The binder covers a surface of Pseudidiomarina halophila D-aminoacyl-tRNA deacylase made of an exposed strand edge, neighbouring loops and the start of a helix. All structures and binding effects here are computational predictions, with no experimental measurements behind them.

Target sequence: MKALLQRVTKAQVDIEGKTVGSIDQGLLILLGITPTDTAADAEKLAARVAGYRIFSDADDKMNLSLSDINGAALIVSQFTLAADTNSGRRPSFSTAAQPAHAEPLYRVFVEHLNYLGISVATGEFGADMQVSLTNDGPVTLLLDTEKN

Starting binder, a 68-residue minibinder: GLLDKEPRAIEKIAEVPDPAAGTVRETYQVQLVDKKGERWAYYEIMTWDAATDALVRLTINAERMYRI

In silico complex, binder last:
């Protein structure tokens, strides 16, 4: 399971011109789910995201986690992130999970972040979504449960 | 909808620089097959800052999927 983390001062998801989820300071998270992912992978990745030191302390060192700053997370599920980009630019048979497999695991990830005390917002799985953000940094990280 | 389909391929079909905005827009076609064997596609569009490679915008058109 992959999570692309984008450090933000603000982010939101709009559907049909209406904001359905928004955050102030925190992380925009693009979640990519593969066919072999499990609920345990979703919980493990959520815990790694919550505790990942990606925010600057008073000395400008990235020593603070999302939990440490009381930041929020905006989670968006995306198929492109799960795709095997190492196969080049040609069409590949997808490494992305089927939507019926991915949706429950997306919910596990979101629910586990909330269980860990993170304020969460989401879009709608399978909807037409416009995601906009204000970068903080920028700082971008990719976490992958298969790569530690 | 999306939930009754199986992904078959994800292809980057466009990469469009916008020097005035300082961005690069990547368009990915997500291809799916339904239970009747009919093929469908929709777009995921990622806009990146060209200097920093940071995400600027994401568009997902999953409800606008079309037969291919």
């Amino acid at each position: 399971m992959k999570a692309l983390l984008q450090r933000v001062t603000k982010a939101q998801v709009d559907i049909e011109g209406k904001t359905v989820g928004s955050i102030d300071q925190g992380l925009l998270i693009l979640l990519g789910i593969t066919p072999t992912d499990t609920a345990a992978d979703a919980e493990k990745l959520a815990a790694r995201v919550a505790g990942y030191r990606i925010f600057s302390d008073a000395d400008d060192k990235m020593n603070l986690s999302l939990s440490d700053i009381n930041g929020a997370a905006l989670i968006v599920s995306q198929f492109t992130l799960a795709a095997d980009t190492n196969s080049g630019r040609r069409p590949s048979f997808s490494t992305a999970a089927q939507p019926a497999h991915a949706e429950p695991l997306y919910r596990v990830f979101v629910e586990h972040l909330n269980y860990l005390g993170i304020s969460v917002a989401t879009g709608e799985f399978g909807a037409d979504m416009q995601v906009s953000l204000t970068n903080d940094g920028p700082v971008t990280l990719l976490l992958d449960t298969e790569k530690n | 909808g999306l939930l009754d389909k199986e992904p078959r391929a994800i292809e980057k079909i466009a990469e469009v620089p916008d020097p005035a905005a300082g961005t690069v827009r990547e368009t990915y076609q997500v291809q799916l097959v339904d239970k009747k064997g009919e093929r469908w596609a929709y777009y995921e569009i990622m806009t990146w800052d060209a200097a920093t490679d940071a995400l600027v915008r994401l568009t997902i058109n999953a409800e606008r999927m079309y037969r291919i």

Each round changes the current lead, initially this starting design. Changed residues always belong to the binder, and their contact partners to the target.

## Round 1: positions 7, 30 and 44

Are P7->F, V30->Y and E44->Y favourable together? P7 rests on target A97 and Q98, V30 on F79, and E44 lies against Q78 and F79, hydrogen-bonding to the F79 and T80 backbone and the T80 side chain.

No, they are predicted to be unfavourable. F7 holds Q98, but Y30 moves to A96 and Y44 to L81. Losing the glutamate's hydrogen bonds is a likely cost.

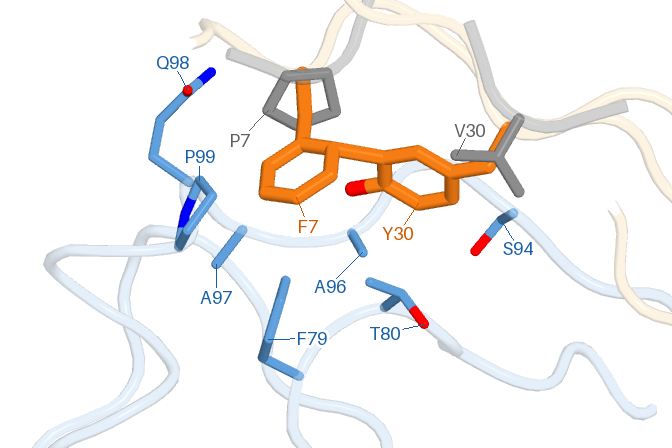
P7->F and V30->Y near target F79, A96 and Q98, with old side chains gray, new ones orange and target residues blue. The close-ups each come from a single predicted structure, whose polar contacts are dashed; the text goes by what most predictions agree on, which may be fewer bonds.

## Round 2: positions 3 and 12

How do L3->V and K12->W affect complex formation? L3 sits against target P99, E103 and F125, while K12 has no lasting partner.

Complex formation is predicted to be disfavoured. Both new residues only graze the target, and valine may be too short to reach F125.

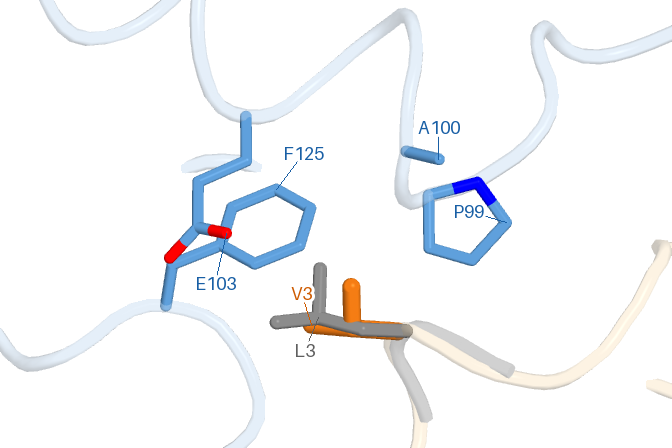
L3->V beside target P99, E103 and F125.

## Round 3: positions 12 and 62

Does the binder attach better after K12->E and A62->N? K12 is free, and A62 touches target G126 while its backbone bonds to D128.

No, it is predicted to attach less well. N62 adds a hydrogen bond to the A127 backbone and E12 stays free, so the contacts leave the loss unexplained.

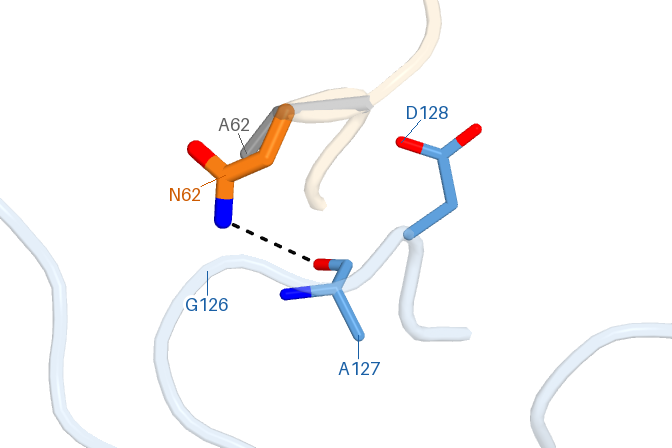
A62->N beside target G126, A127 and D128.

## Round 4: positions 7, 54 and 55

Do P7->Q, A54->D and L55->F favour binding? P7 touches target A97 and Q98, A54 meets P138, and the L55 backbone bonds to Q6 and N135.

No, the prediction is strongly unfavourable. The variant has no reliably modelled placement, so the cause remains unclear.

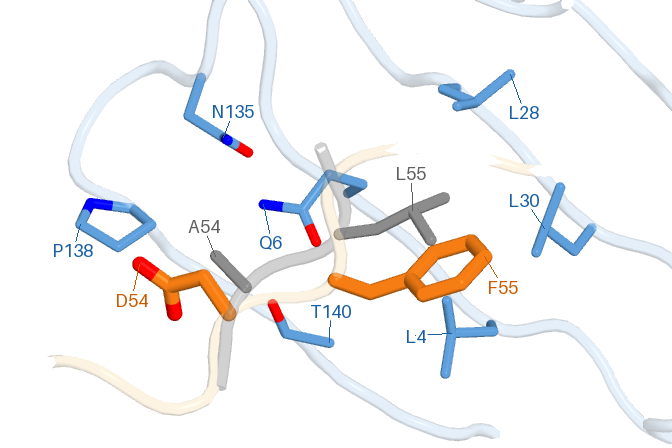
L55->F and A54->D, overlaid on the earlier design's pose, near target Q6, N135 and P138.

## Round 5: positions 54 and 58

What do A54->H and L58->D do to complex formation? A54 touches target P138, and L58 nestles against L30 and V131, pairing backbones with V131.

It is predicted to be strongly disfavoured. H54 adds contact with Q6, while D58 keeps the pairing but leaves L30 and bonds to Q78. Burying a charge in this hydrophobic spot is probably expensive.

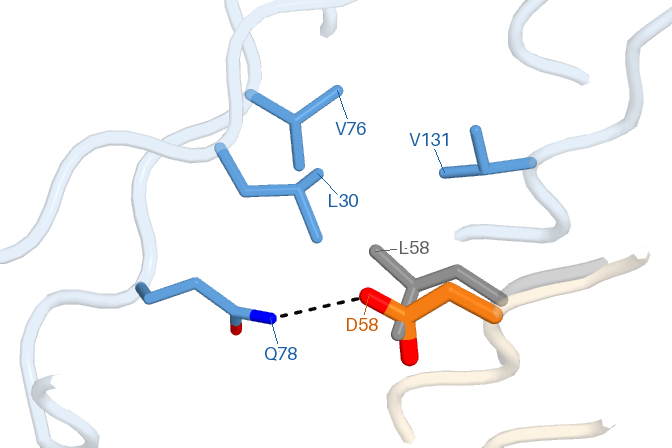
L58->D among target L30, Q78 and V131.

## Round 6: positions 58 and 63

Is attachment better with L58->Q and E63->D? L58 covers target L30 and V131, and E63 touches A127 and hydrogen-bonds with D128 despite their like charges.

No, it is predicted to be far weaker, and no dependable pose emerges. A second polar replacement for L58 hints that this site needs a hydrophobic side chain.

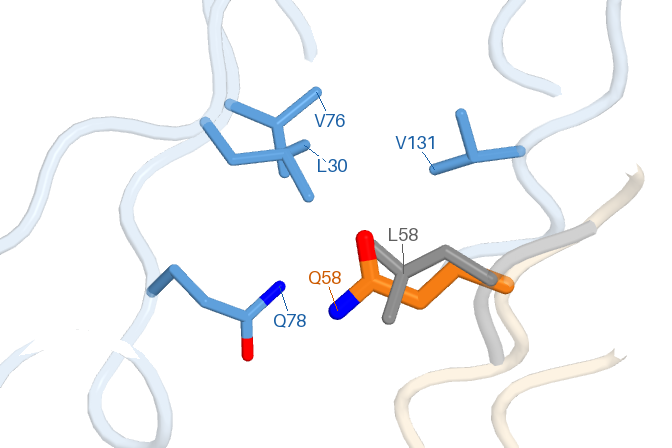
L58->Q near target L30, V76 and V131.

## Round 7: positions 44 and 63

Are E44->L and E63->Y favourable? These glutamates hydrogen-bond to the target, E44 at F79 and T80, and E63 at D128.

No, they are computed to be unfavourable. L44 merely touches F79, and Y63 has no stable contact. Giving up both sets of hydrogen bonds probably outweighs new salt bridges from binder E15 and E26 to target R90.

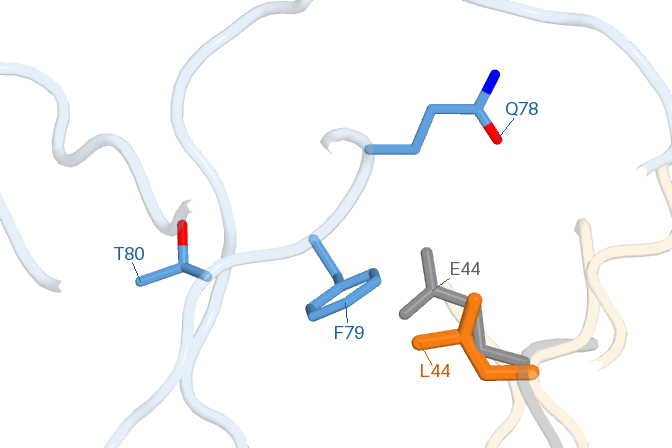
E44->L beside target Q78, F79 and T80.

## Round 8: positions 15 and 60

How does complex formation respond to E15->W and I60->K? E15 has no regular partner, and I60 pairs backbones with target M129.

It is predicted to be disfavoured. W15 stays free, while K60 keeps the pairing and bonds to Q78 and the S77 backbone. Binder E44 loses its hold on target F79, suggesting that the lysine disturbs its neighbours.

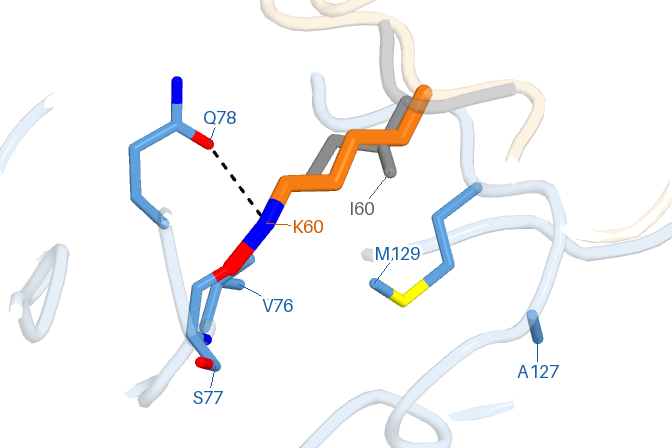
I60->K among target S77, Q78 and M129.

## Round 9: positions 54 and 55

Does the binder hold on better after A54->K and L55->Q? A54 touches target P138, and the L55 backbone bonds to Q6 and N135.

No, a weaker hold is predicted. K54 also reaches T140, but Q55 loses the bond to Q6, which may loosen this loop.

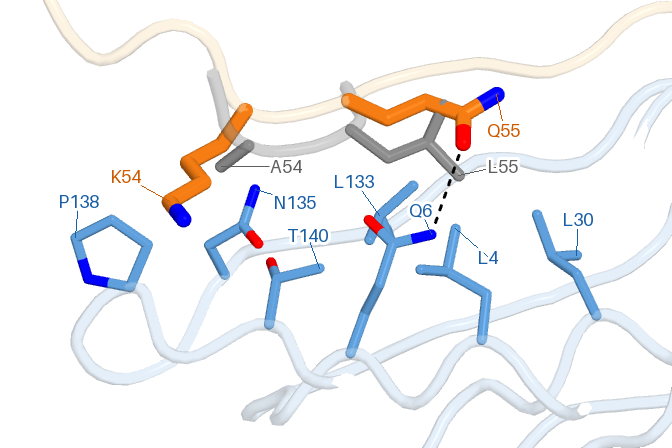
L55->Q and A54->K near target Q6, N135, P138 and T140.

## Round 10: positions 44 and 63

Is combining E44->D with E63->F favourable? E44 bonds to target F79 and T80, and E63 to D128.

No, it is predicted to be very unfavourable. F63 lies on A127 and D128, keeping only its backbone bond, and D44 bonds to Q78 instead. Aspartate retains the charge but seems too short for the original partners.

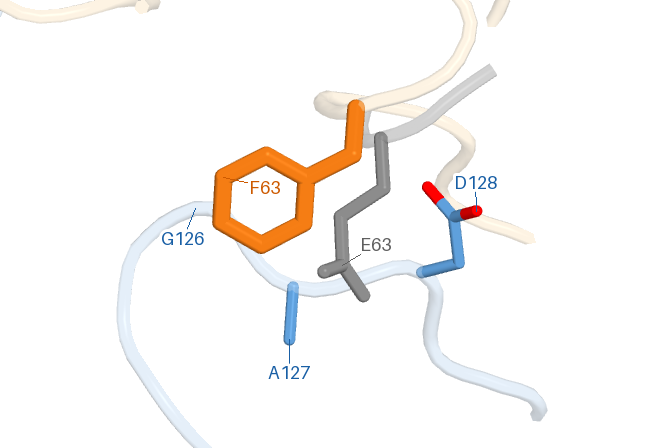
E63->F beside target G126, A127 and D128.

## Round 11: positions 55 and 60

What follows for complex formation from L55->V and I60->M? The L55 backbone bonds to target Q6 and N135, and the I60 backbone to M129.

It is predicted to be heavily disfavoured. Those bonds survive and M60 adds packing against V76 and M129, so the contacts do not explain the drop.

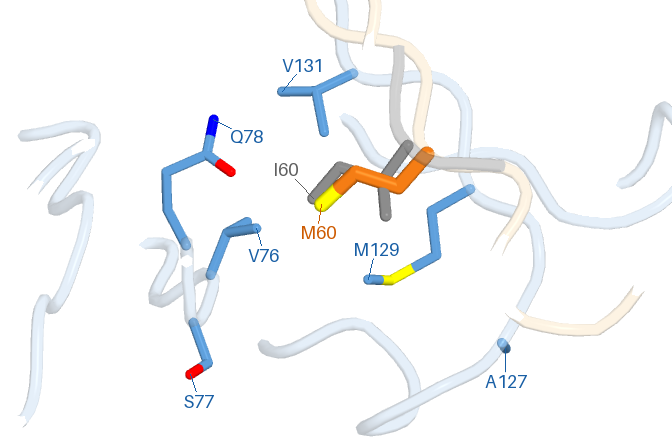
I60->M among target V76, M129 and V131.

## Round 12: positions 44 and 54

Do E44->V and A54->H improve attachment? E44 bonds to target F79 and T80, and A54 touches P138.

No, poorer attachment is predicted. H54 spreads over P138, V139 and T140, bonding to T140. V44 touches F79 and L81, but its side chain cannot hydrogen-bond, a plausible cost again.

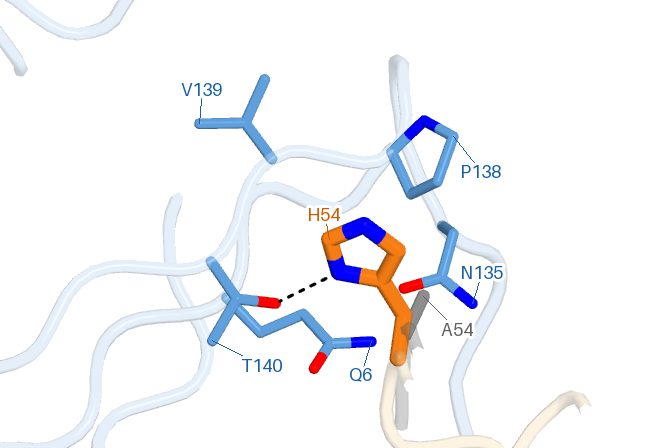
A54->H near target P138, V139 and T140.

## Round 13: positions 26 and 57

Are E26->L and R57->Y favourable? E26 has no consistent partner, and R57 only brushes the target strand from Q130 to L133.

Yes, they are predicted to be favourable, and this design becomes the current lead. Y57 lies against Q130, V131 and S132, while L26 stays free. The ring's packing may help, or leucine may stabilise the binder's own strand.

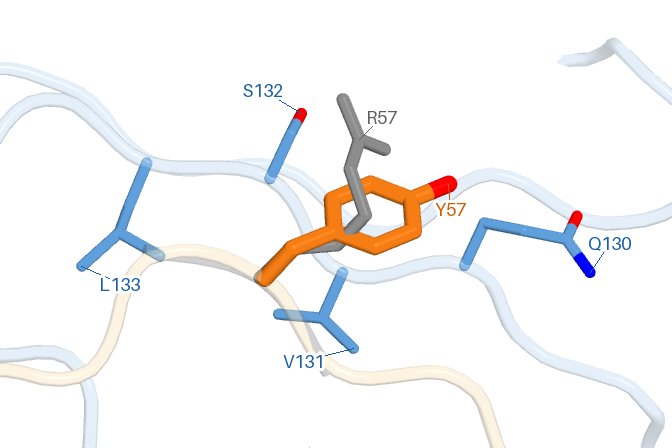
R57->Y along target Q130, V131 and S132.

## Round 14: positions 62 and 63

How do A62->H and E63->S influence complex formation? A62 touches target G126, E63 touches A127 and D128, and both bond to D128.

It is predicted to be disfavoured. H62 gains a bond to the A127 backbone, and S63 bonds to D128 but loses its packing. Binder V30 and E44 slip off target F79, so the cost may lie beyond this loop.

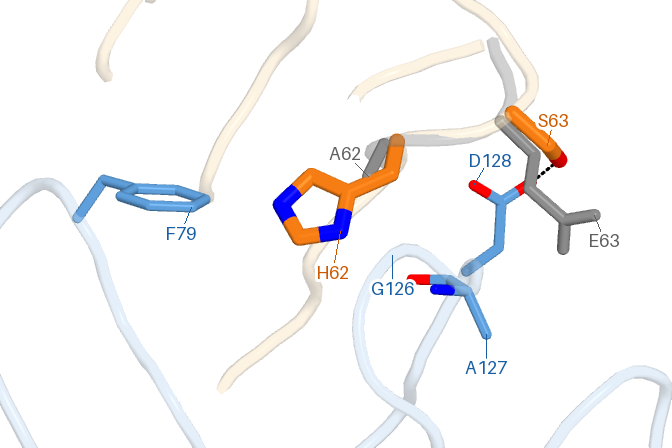
A62->H and E63->S near target F79, G126, A127 and D128.

## Round 15: positions 28 and 57

Does the binder attach better with Y28->F and Y57->Q? Y28 rests on target T80, and Y57 on Q130, V131 and S132.

No, it is expected to attach less well. F28 still meets T80, while Q57 touches only Q130. Either the reduced coverage or the missing hydroxyl at position 28 could matter.

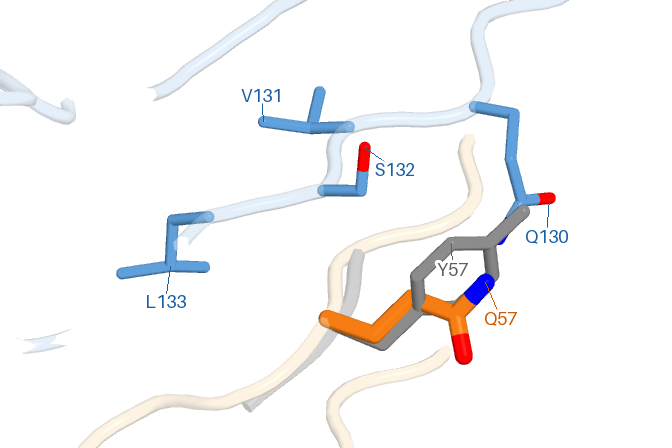
Y57->Q along target Q130, V131 and S132.

## Round 16: positions 6, 10 and 60

Do E6->T, I10->M and I60->L favour binding? E6 bonds to target Q98, I10 lies on F79 and T80, and I60 both touches and pairs with M129.

No, the computed effect is strongly unfavourable. T6 keeps its bond, M10 leaves F79 for P91 to F93, and L60 shifts its packing to Q78. The isoleucines, whose branched shape suits strands, may fit better.

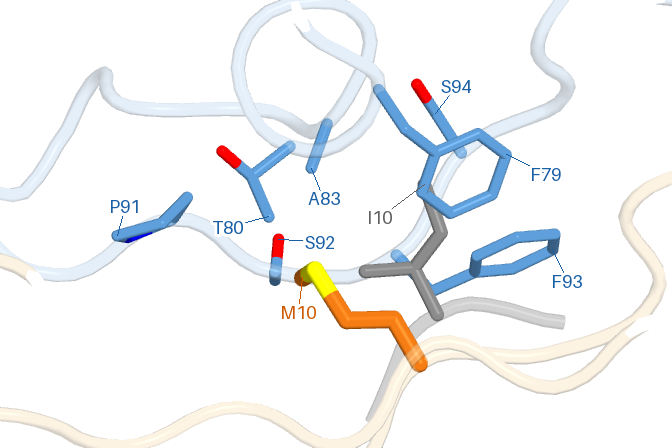
I10->M near target F79, T80, P91 and F93.

## Round 17: positions 7 and 63

What do P7->T and E63->Q mean for complex formation? P7 touches target A97 and Q98, and E63 sits close to the negative D128.

It is predicted to be favoured, making this the current lead. T7 lies against F79 and P99 and bonds to Q98 and the A96 backbone. Q63 bonds to the G126 backbone and keeps its packing. Both the new contacts and relief of charge repulsion probably could contribute.

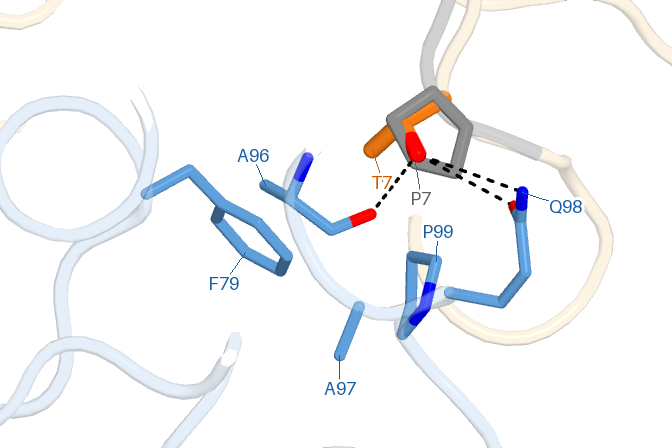
P7->T among target F79, A96, Q98 and P99.

## Round 18: positions 3, 6 and 62

Is attachment better after L3->P, E6->R and A62->G? L3 covers target P99, E103 and F125, E6 touches Q98, and A62 touches G126.

No, it is predicted to be much worse. R6 still meets Q98 and G62 pairs backbones with A127, but P3 scarcely reaches the target. As with valine, losing the leucine's packing is a likely cost.

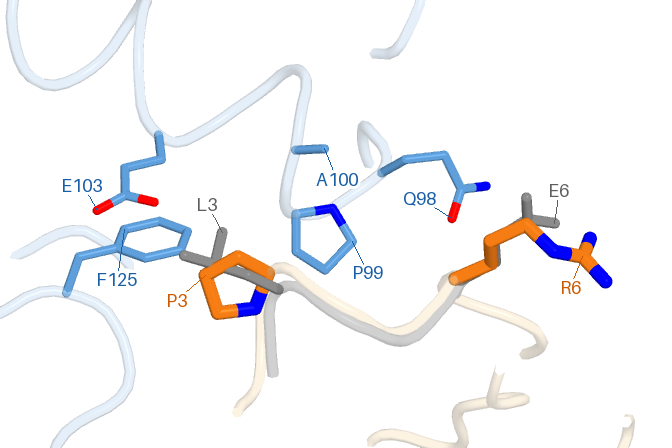
L3->P and E6->R near target Q98, P99, E103 and F125.

## Round 19: positions 7, 43 and 57

Are T7->I, Y43->H and Y57->R favourable? T7 touches target F79 and P99 and bonds to A96 and Q98, Y43 is free, and Y57 covers Q130 to S132.

Yes, they are predicted to be favourable, and all are kept. I7 retains the packing and its backbone bond to Q98, perhaps suiting these nonpolar neighbours better. H43 stays free and R57 again only skims the strand, so tyrosine at 57 is evidently not essential.

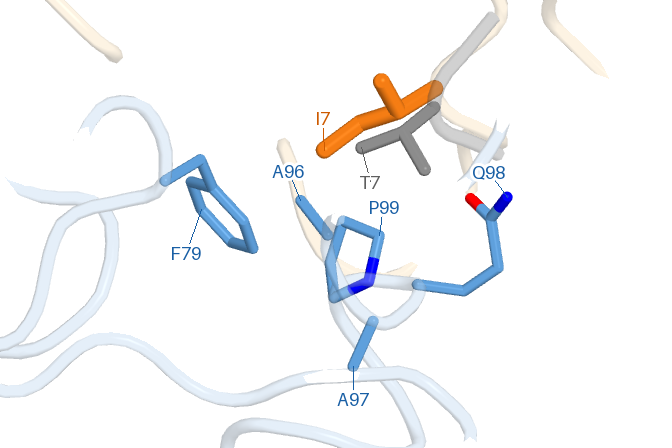
T7->I among target F79, Q98 and P99.

## What this target wants

The best design comes from round 19 and carries P7->I, E26->L, Y43->H and E63->Q. It is predicted to bind far better than the start, with a confidently modelled interface.

Its sequence: GLLDKEIRAIEKIAEVPDPAAGTVRLTYQVQLVDKKGERWAYHEIMTWDAATDALVRLTINAQRMYRI

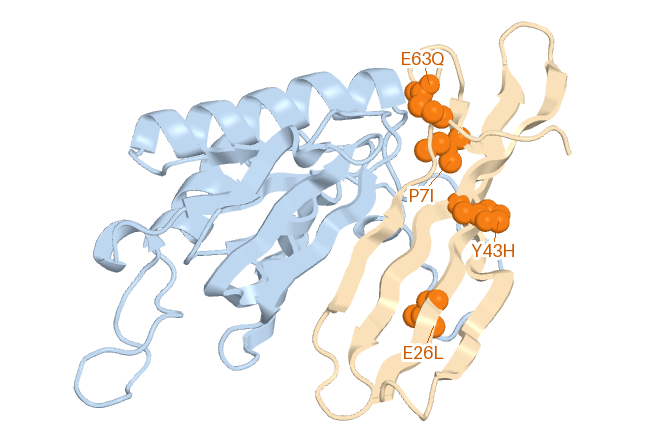
The final complex, with the target pale blue, the binder pale orange and side chains that differ from the start as orange spheres.

No change was tested alone, so these preferences are inferences. The predictions favour a binder strand paired with target M129 and V131, carrying hydrophobic L58 against target L30 and V131 and branched I60 against M129. Around target F79 and P99, they favour binder L2, L3 and I10, plus a compact branched residue at 7 whose backbone can bond to target Q98, as proline's cannot.

Among polar contacts, they favour binder E44, long enough to hydrogen-bond with target F79 and T80, and neutral Q63 beside target D128, which forms a salt bridge with binder R64. They also favour keeping the binder's small A54 and A62, and L55 with its backbone bonds to target Q6 and N135.

The predictions argue against polar residues at binder 58, shorter ones at 3, aromatics at 63, and replacing E44 or I60. Extra hydrogen bonds at 54, 60 or 62 are no guarantee of better predicted binding.